User: How can an antibody grip a largely helical surface where hydrophobic side chains lie among charged ones? The target is an OmpA-like domain-containing protein from Flavobacteriaceae, and the binder is an antibody Fv.

Target: MIQVTQGDDLAKVFKIENIYFDFDKSNIRYDASVQLAKILEVMQEYPKMKIDVRSHTDSRGSDSYNMALSDRRVKSTIKWLIANGVSADRLTGRGYGESQLTNHCSNGVDCSKEEHQANRRSEFIIVSME

Starting design: VH: QVQLVESGGGLVKPGGSLRLSCVSSGFTFSSYRMSWVRQAPGGGLEWVANIYNLMSVNYYVDSVKGRFTSSRDNTKNSLFLQLNSLRAEDTGIYYCTRLRLPVSNWGQGTLVTVSS VL: DVVLTQSPLSLPVILGQPASISCRSSQSVVESNPLNSLNWFQQRPGQSPRRLIYKISNRDSGVPERFSGSGSGTDFTLEISRVEAEDVGIYYCMQRHGLQFTFGQGTKVEIK

Predicted starting complex, target first:
């Protein structure tokens, strides 16, 4: 039985795959739109659910550059969800750049391609269920 | 009261085309993902397509990819299914539907017959 | 791919008696998951399908209490506690999996 609680990442709870962006871009690709459609379907079944959308980069690039890029990616994601029927009052979010890495791969540390990829992610954090 | 009314079915030869329409009323059409479901002779049901408010993520069953295209016009509360390169196995009744909880809404269906 | 297998495919019933239809899925269903759910539909003669049960055991709006759904994992059952004449028709299970829906073959219910 799936439990859904405040603070959970909606995508992890329902095994929705990560969304990806082209290098230095923030437009929603077709493959990302398929995963976002799954987010839509979940939010339609929980009509009072509110989420906080978060985007993270790896550490390759300056902090300020990555903060700005991740913020644009969140804005594109939220805009896409609103355009597809999610009320704007159900959505908040901002970019986090490289400020919340999942591993030791900070600026200047030599890490594998896979270790950097683990940090490039979007999250859909449940803020409230009512 | 929610209504969905399909039209545009008919008899067509293999390789031909048809355009199906579904006109809706009684709900805020632009708020909902819609679907097409078809029913083969003998009763089998097959989901065909989901149509989202933005067409960038319309999803199709594999057997119709590249041949069928669905669209919607929210100002006319209308859903469309363009059927191209039709095959005999596409014969059936085509329903538009809104599958939400705890209510499902279905049209009466429109018959597509693909025969020499 | 998901495959749903219904049993029986033809079910003669007696008015006022219980009836039961089974559905087996090739892919496990997780309760309370909007992207992986098991549902039941009814199609009366000459009519469009309608949903009876969603998420294994929840009745759709307006569906009589004589219809109930149960099951877990890969095995699911639709029960009619007391068959009425209006219950004649074809019954389908359907599984949502991601953005796709898959129907079972159908079970034709007829009065003996």
């Amino acid at each position: 039985m799936i439990q859904v609680t405040q603070g959970d990442d909606l995508a992890k709870v329902f095994k929705i795959e990560n969304i990806y962006f082209d290098f230095d871009k923030s437009n929603i690709r077709y493959d990302a739109s398929v995963q976002l459609a799954k987010i839509l379907e979940v939010m339609q079944e929980y009509p009072k659910m509110k989420i906080d959308v978060r985007s993270h980069t790896d550490s390759r690039g300056s902090d300020s550059y990555n903060m700005a890029l991740s913020d644009r990616r969140v804005k594109s994601t939220i805009k896409w969800l609103i355009a597809n029927g999610v009320s704007a009052d159900r959505l908040t979010g901002r970019g986090y750049g490289e400020s919340q890495l999942t591993n030791h791969c900070s600026n200047g540390v030599d890490c594998s391609k896979e270790e950097h990829q683990a940090n490039r992610r979007s999250e859909f954090i449940i803020v409230s269920m009512e | 009261q929610v209504q969905l009314v399909e039209s545009g079915g008919g008899l067509v030869k293999p390789g031909g085309s048809l355009r199906l329409s579904c006109v809706s009323s009684g709900f805020t059409f632009s708020s909902y993902r819609m679907s097409w479901v078809r029913q083969a002779p003998g009763g089998g049901l097959e989901w065909v397509a989901n149509i989202y408010n933005l067409m960038s993520v319309n999803y199709y069953v594999d057997s119709v990819k590249g041949r069928f295209t669905s669209s919607r016009d929210n100002t006319k509360n209308s859903l469309f299914l363009q059927l191209n390169s039709l095959r005999a196995e596409d014969t059936g009744i085509y329903y538009c539907t809104r599958l939400r909880l705890p209510v499902s809404n279905w049209g009466q269906g429109t018959l597509v017959t693909v025969s020499s | 791919d998901v495959v749903l297998t219904q049993s029986p495919l033809s079910l003669p019933v007696i008015l006022g008696q219980p009836a039961s239809i089974s559905c087996r899925s090739s892919q496990s269903v997780v309760e309370s998951n909007p992207l992986n759910s098991l549902n039941w539909f009814q199609q009366r003669p000459g009519q469009s399908p309608r949903r009876l049960i969603y998420k294994i055991s929840n009745r759709d709006s307006g569906v009589p209490e004589r219809f109930s759904g149960s099951g877990s994992g890969t095995d699911f059952t639709l029960e009619i506690s007391r068959v009425e004449a209006e219950d004649v028709g074809i019954y389908y299970c359907m599984q949502r999996h991601g953005l796709q829906f898959t129907f079972g073959q159908g079970t034709k219910v007829e009065i003996k």

Advisor: It has to cover the nonpolar patches without stranding the charges. Numbering sequentially along each chain, heavy-chain Arg33 and light-chain Arg96 start out paired with target Glu41, and light-chain Lys55 with target Glu45, while nonpolar side chains settle nearby. All structures and changes in binding here come from computation, not measurement. Each variant is compared with the parent, the best design so far.

User: Is the heavy-chain Tyr52Lys/light-chain Leu35Glu variant better, worse or a tie?

Advisor: Far worse, by prediction. In the parent, Tyr52 lies against target Ala37, Leu40 and Glu41 and hydrogen-bonds to that glutamate, while Leu35 touches target Ile16, Lys38 and Val42. The variant has no reliable pose, but charges plausibly suit these largely nonpolar spots poorly.

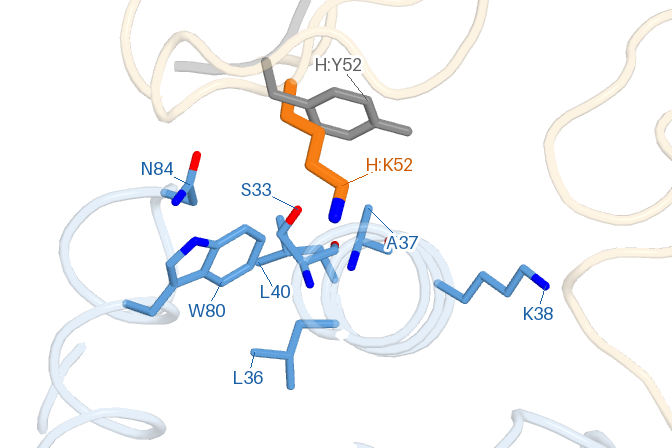
Heavy-chain Tyr52Lys is overlaid on the parent's pose, old side chain gray and new orange, with target residues including Ala37 and Leu40 in blue. Dashes in these pictures mark polar contacts in a single prediction; a bond that most other predictions lack is treated as absent in the text.

User: What would you expect light-chain Leu35Ile/Leu99Phe to do to binding?

Advisor: Probably weaken it greatly. The parent's Leu99 rests on target Val34, Ala37 and Lys38. Both swaps stay hydrophobic, so altered branching or bulk may be the trouble, though the modelled complex is too uncertain to tell.

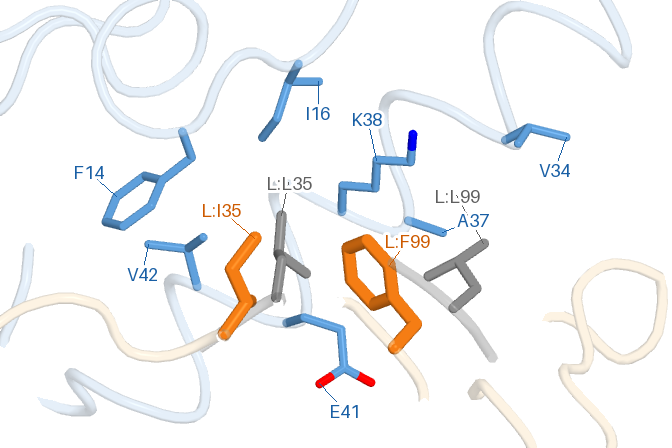
Light-chain Leu35Ile/Leu99Phe appears with target Ile16, Val34, Ala37, Lys38 and Val42.

User: Where does heavy-chain Tyr52Pro/Leu101Val land relative to the parent?

Advisor: Far below it in the predictions, with no dependable placement. Proline removes the ring that covers target Ala37 and Leu40 and restricts the backbone, while valine shortens a side chain that reaches target Glu45. Either could be responsible.

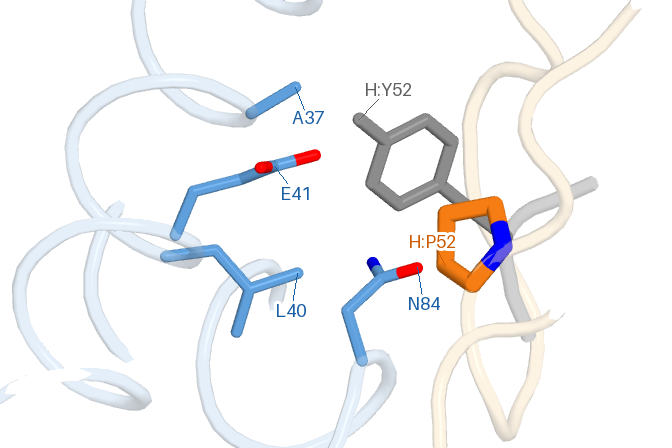
Heavy-chain Tyr52Pro is shown beside target Ala37, Leu40 and Glu41.

User: Does binding survive heavy-chain Val57Tyr/light-chain Pro34Glu intact?

Advisor: Yes, it is predicted to be about the same, so the parent stays. Val57 only grazes target Tyr30, whereas tyrosine meets target Tyr30, Ser33 and Trp80 and hydrogen-bonds to the Ile28 backbone. Light-chain Glu34 gives up proline's contact with target Val42 but hydrogen-bonds to Tyr46. Among other shifts, light-chain Lys55 loses its salt bridge. Gains and losses may cancel.

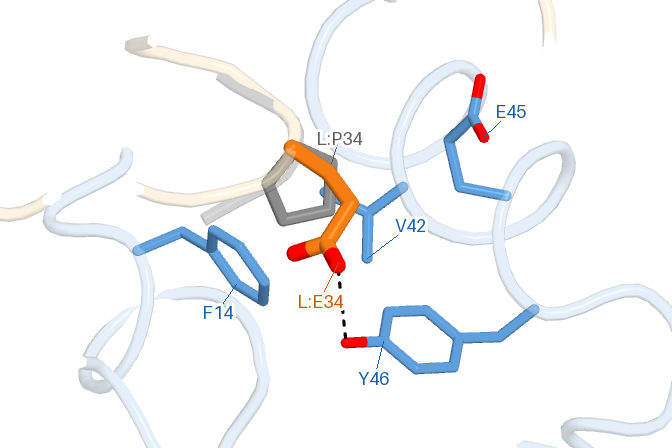
Light-chain Pro34Glu is drawn with target Phe14, Val42, Glu45 and Tyr46.

User: Tag heavy-chain Leu101Tyr/light-chain Leu35Ser as better, worse or a tie.

Advisor: Worse, by a large predicted margin, and the new contacts cannot be assigned. Serine probably cannot cover target Ile16 and Val42 as leucine does, and tyrosine may fit poorly beside target Glu45.

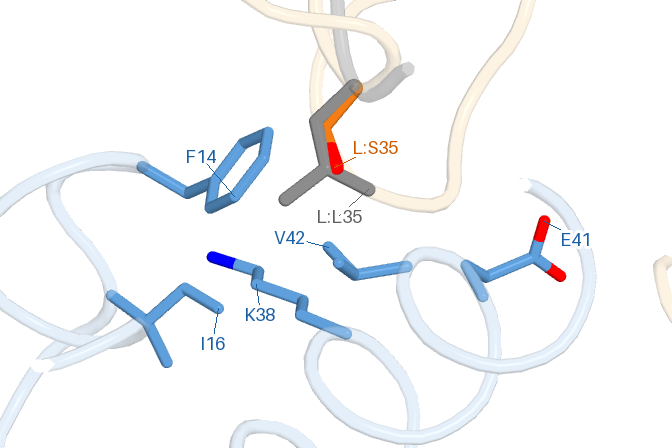
Light-chain Leu35Ser appears among target Ile16, Lys38 and Val42.

User: What, if anything, should heavy-chain Asn53Asp/light-chain Leu99Phe do to binding strength?

Advisor: It is expected to weaken it sharply. Asn53 hydrogen-bonds to the backbone of target Ala83, and aspartate lacks its side-chain donor. Phenylalanine may also crowd the target helix around Ala37. Without a trustworthy pose, both ideas remain inferences.

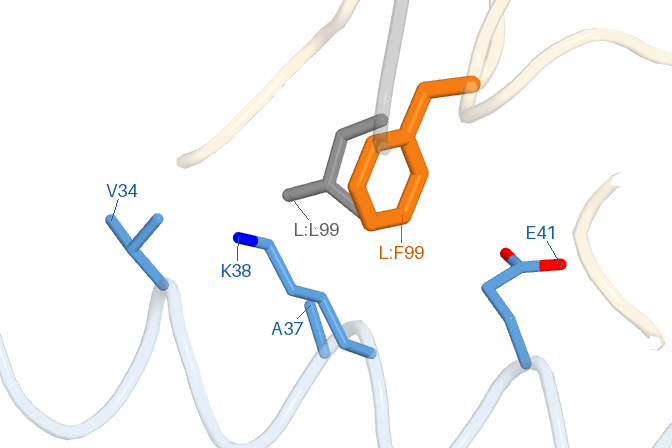
Light-chain Leu99Phe is shown with target Val34, Ala37 and Lys38.

User: Where does light-chain Val30Phe stand against the parent?

Advisor: Below it, as modelled. Valine, in CDR-L1, touches target Ile2, while phenylalanine keeps no lasting contact with the target. The larger ring apparently cannot use the same spot.

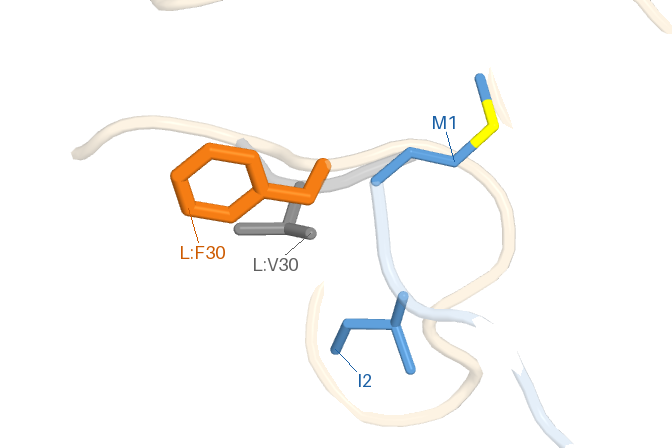
Light-chain Val30Phe is drawn near target Met1 and Ile2.

User: Does binding come through heavy-chain Leu101Thr/light-chain Leu99Phe intact?

Advisor: No, it is predicted to weaken greatly. These leucines meet target Glu45 and the Val34, Ala37 and Lys38 patch respectively, and their replacements cannot be placed with confidence. Suspicion grows around the recurring Leu99Phe, but every variant altering heavy-chain Leu101 also fares badly.

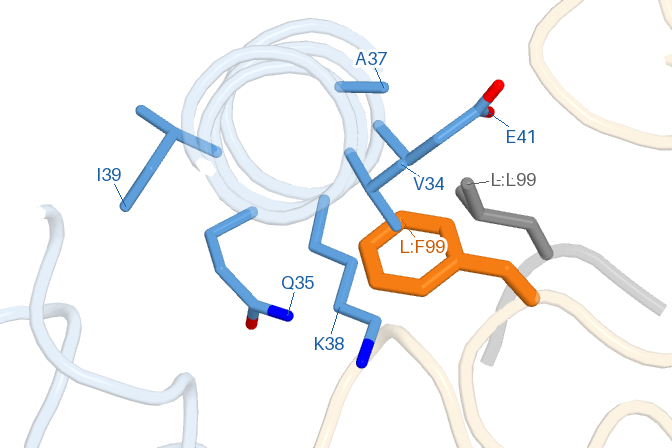
Light-chain Leu99Phe is laid onto the parent's pose beside target Val34, Ala37 and Lys38.

User: Better, worse or a tie for heavy-chain Leu54Ser/light-chain Ser32Arg?

Advisor: Better by prediction, and it becomes the parent. Leu54 leans on target Ala83, whereas serine hydrogen-bonds to target Asn84 through both backbone and side chain. Neighbouring heavy-chain Asn53 moves its bond from the backbone of target Ala83 to that of Asn84. Light-chain Arg32 keeps the backbone bond to target Tyr46 and, along with light-chain Glu31, gains contact with target Met1. Either swap could supply the benefit.

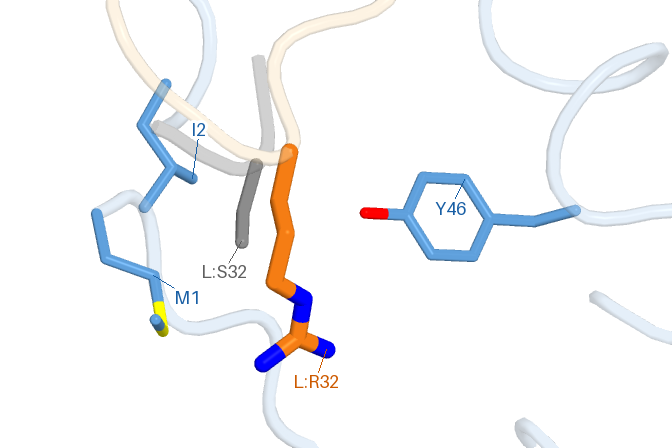
Light-chain Ser32Arg appears with target Met1, Ile2 and Tyr46.

User: What would you expect from heavy-chain Tyr32Glu/light-chain Arg32Ser?

Advisor: Essentially no change in predicted binding, so neither swap is kept. Heavy-chain position 32 has no stable target contact either way. Back as serine, light-chain position 32 only brushes target Met1, Tyr46 and their neighbours. That hints that heavy-chain Ser54 matters more in the previous gain, though the accompanying swap clouds the comparison.

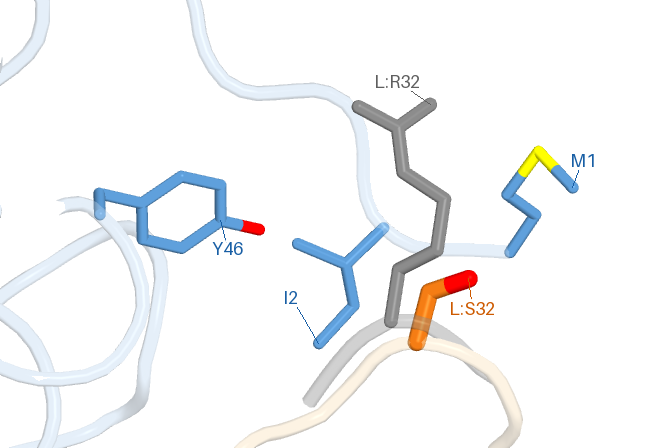
Light-chain Arg32Ser is shown beside target Met1, Ile2 and Tyr46.

User: Where does heavy-chain Pro102Phe land?

Advisor: On par in the predictions, and the parent stays. This CDR-H3 proline makes no persistent target contact, and phenylalanine merely skims target Glu45. Heavy-chain Arg33 gains packing against target Glu41 and Gln44, and heavy-chain Tyr59 against target Val34, without evident benefit.

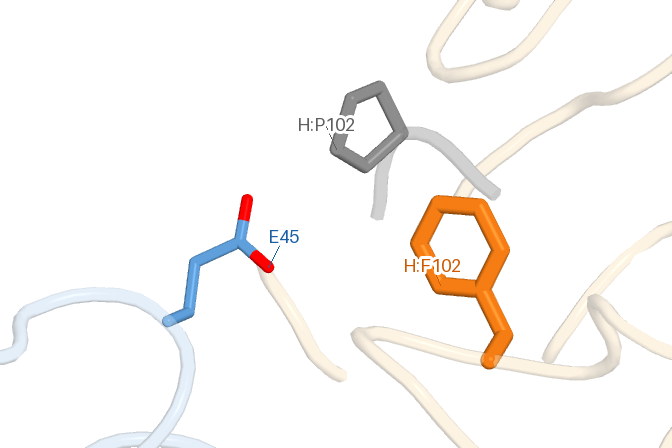
Heavy-chain Pro102Phe is drawn near target Glu45, with the parent laid onto the variant's pose.

User: Does binding survive light-chain Pro34Ile intact?

Advisor: No, computed binding weakens. Isoleucine retains target Phe14, Val42 and Glu45 but loses Tyr46. Light-chain Arg32 also loses its backbone bond to that tyrosine, and light-chain Glu31 leaves target Met1. Proline may help shape this loop, and the earlier tie with glutamate here could reflect compensation from its new hydrogen bond or its partner swap.

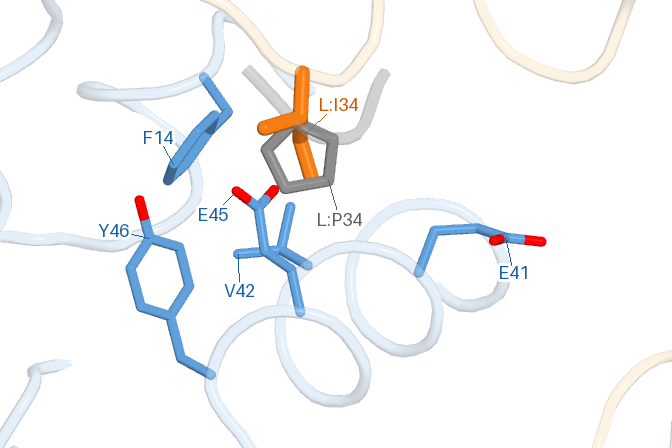
Light-chain Pro34Ile appears among target Phe14, Val42, Glu45 and Tyr46.

User: Which tag fits light-chain Arg32Val/Leu99Phe: better, worse or tie?

Advisor: Far worse, as predicted, with no settled binding geometry. Valine may lose arginine's reach to target Met1, but serine there is tolerated in an earlier variant. Phenylalanine against target Val34, Ala37 and Lys38 is the likelier cause, although it is not tested alone.

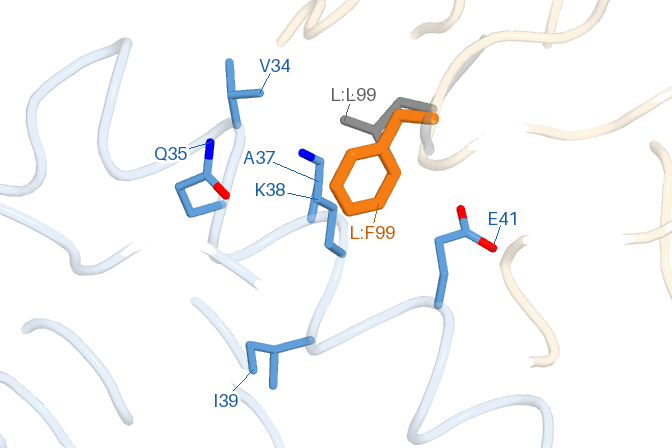
Light-chain Leu99Phe is superimposed on the parent's pose near target Val34, Ala37 and Lys38.

User: What is heavy-chain Asn53Leu/Pro102Phe likely to do to binding?

Advisor: It is predicted to strengthen it, and both swaps carry forward. Leucine gives up asparagine's bond to the backbone of target Asn84, but still nestles against that residue and bonds to it through its own backbone. Heavy-chain Tyr59 gains contact with target Tyr30 and hydrogen bonds to Ser33, while heavy-chain Ser54 loses its side-chain bond to target Asn84 and light-chain Pro34 leaves target Tyr46. Phe102 makes no sustained contact and ties on its own, which points to Leu53, alone or in combination, perhaps through a resettling of CDR-H2.

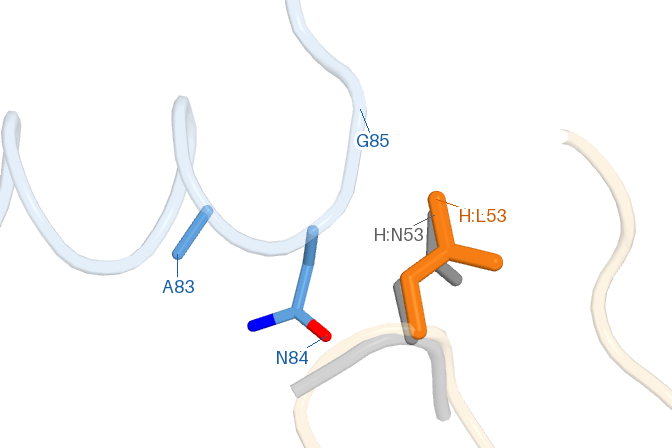
Heavy-chain Asn53Leu is shown with target Ala83, Asn84 and Gly85.

User: Where does heavy-chain Val57Phe land relative to the parent?

Advisor: Above it in predicted binding, so it is kept. Valine in this parent reaches only target Trp80, while phenylalanine spans Tyr30, Ser33, Val34, Ala37 and Trp80. Heavy-chain Ser54 regains its bond to target Asn84, although heavy-chain Tyr52 and Tyr59 lose bonds to target Glu41 and the Ser33 backbone respectively. Filling this largely nonpolar, aromatic patch seems to outweigh those losses.

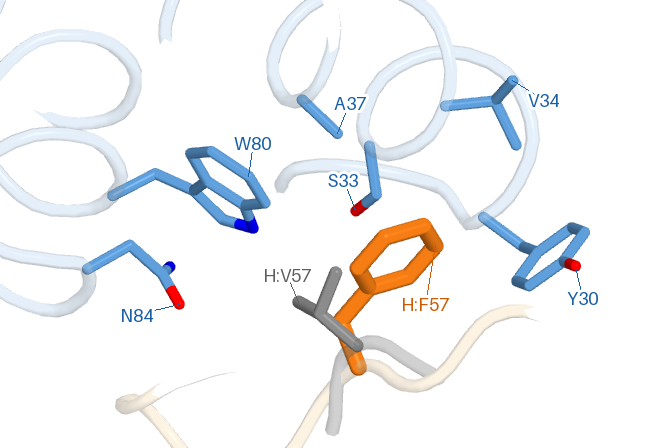
Heavy-chain Val57Phe appears with target Tyr30, Ser33, Val34, Ala37 and Trp80.

User: Which design is best overall?

Advisor: The one carrying heavy-chain Asn53Leu/Leu54Ser/Val57Phe/Pro102Phe and light-chain Ser32Arg, which is predicted to bind far better than the start.

Final design: VH: QVQLVESGGGLVKPGGSLRLSCVSSGFTFSSYRMSWVRQAPGGGLEWVANIYLSMSFNYYVDSVKGRFTSSRDNTKNSLFLQLNSLRAEDTGIYYCTRLRLFVSNWGQGTLVTVSS VL: DVVLTQSPLSLPVILGQPASISCRSSQSVVERNPLNSLNWFQQRPGQSPRRLIYKISNRDSGVPERFSGSGSGTDFTLEISRVEAEDVGIYYCMQRHGLQFTFGQGTKVEIK

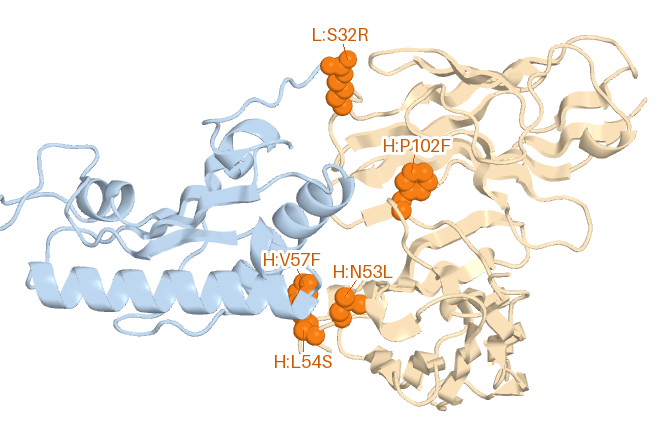
The whole final complex has the target in pale blue and the binder in pale orange, with side chains that differ from the start as orange spheres.

User: What does this target want from a binder?

Advisor: The predictions favor closely fitted hydrophobic contacts around paired charges. Heavy-chain Arg33 and light-chain Arg96 and Lys55 supply positive partners for target Glu41 and Glu45, though no swap tests them. Light-chain Pro34, Leu35 and Leu99 and heavy-chain Tyr52 cover the target helix from Val34 to Glu45, and compact light-chain Val30 meets target Ile2.

The clearest gain is phenylalanine at heavy-chain 57, against target Tyr30 and Trp80. Near target Asn84, the predictions favor leucine at heavy-chain 53 and, less certainly, a small hydrogen-bonding residue at 54. Evidence that light-chain Arg32 or heavy-chain Phe102 helps is weak.

They disfavor phenylalanine at light-chain 30 and isoleucine at 34. They also argue against phenylalanine at light-chain 99 and against replacing light-chain Leu35 or heavy-chain Tyr52 or Leu101, although those warnings rest entirely on paired swaps. Extra bulk appears useful where nonpolar target surface lies uncovered, and risky where a side chain already fits.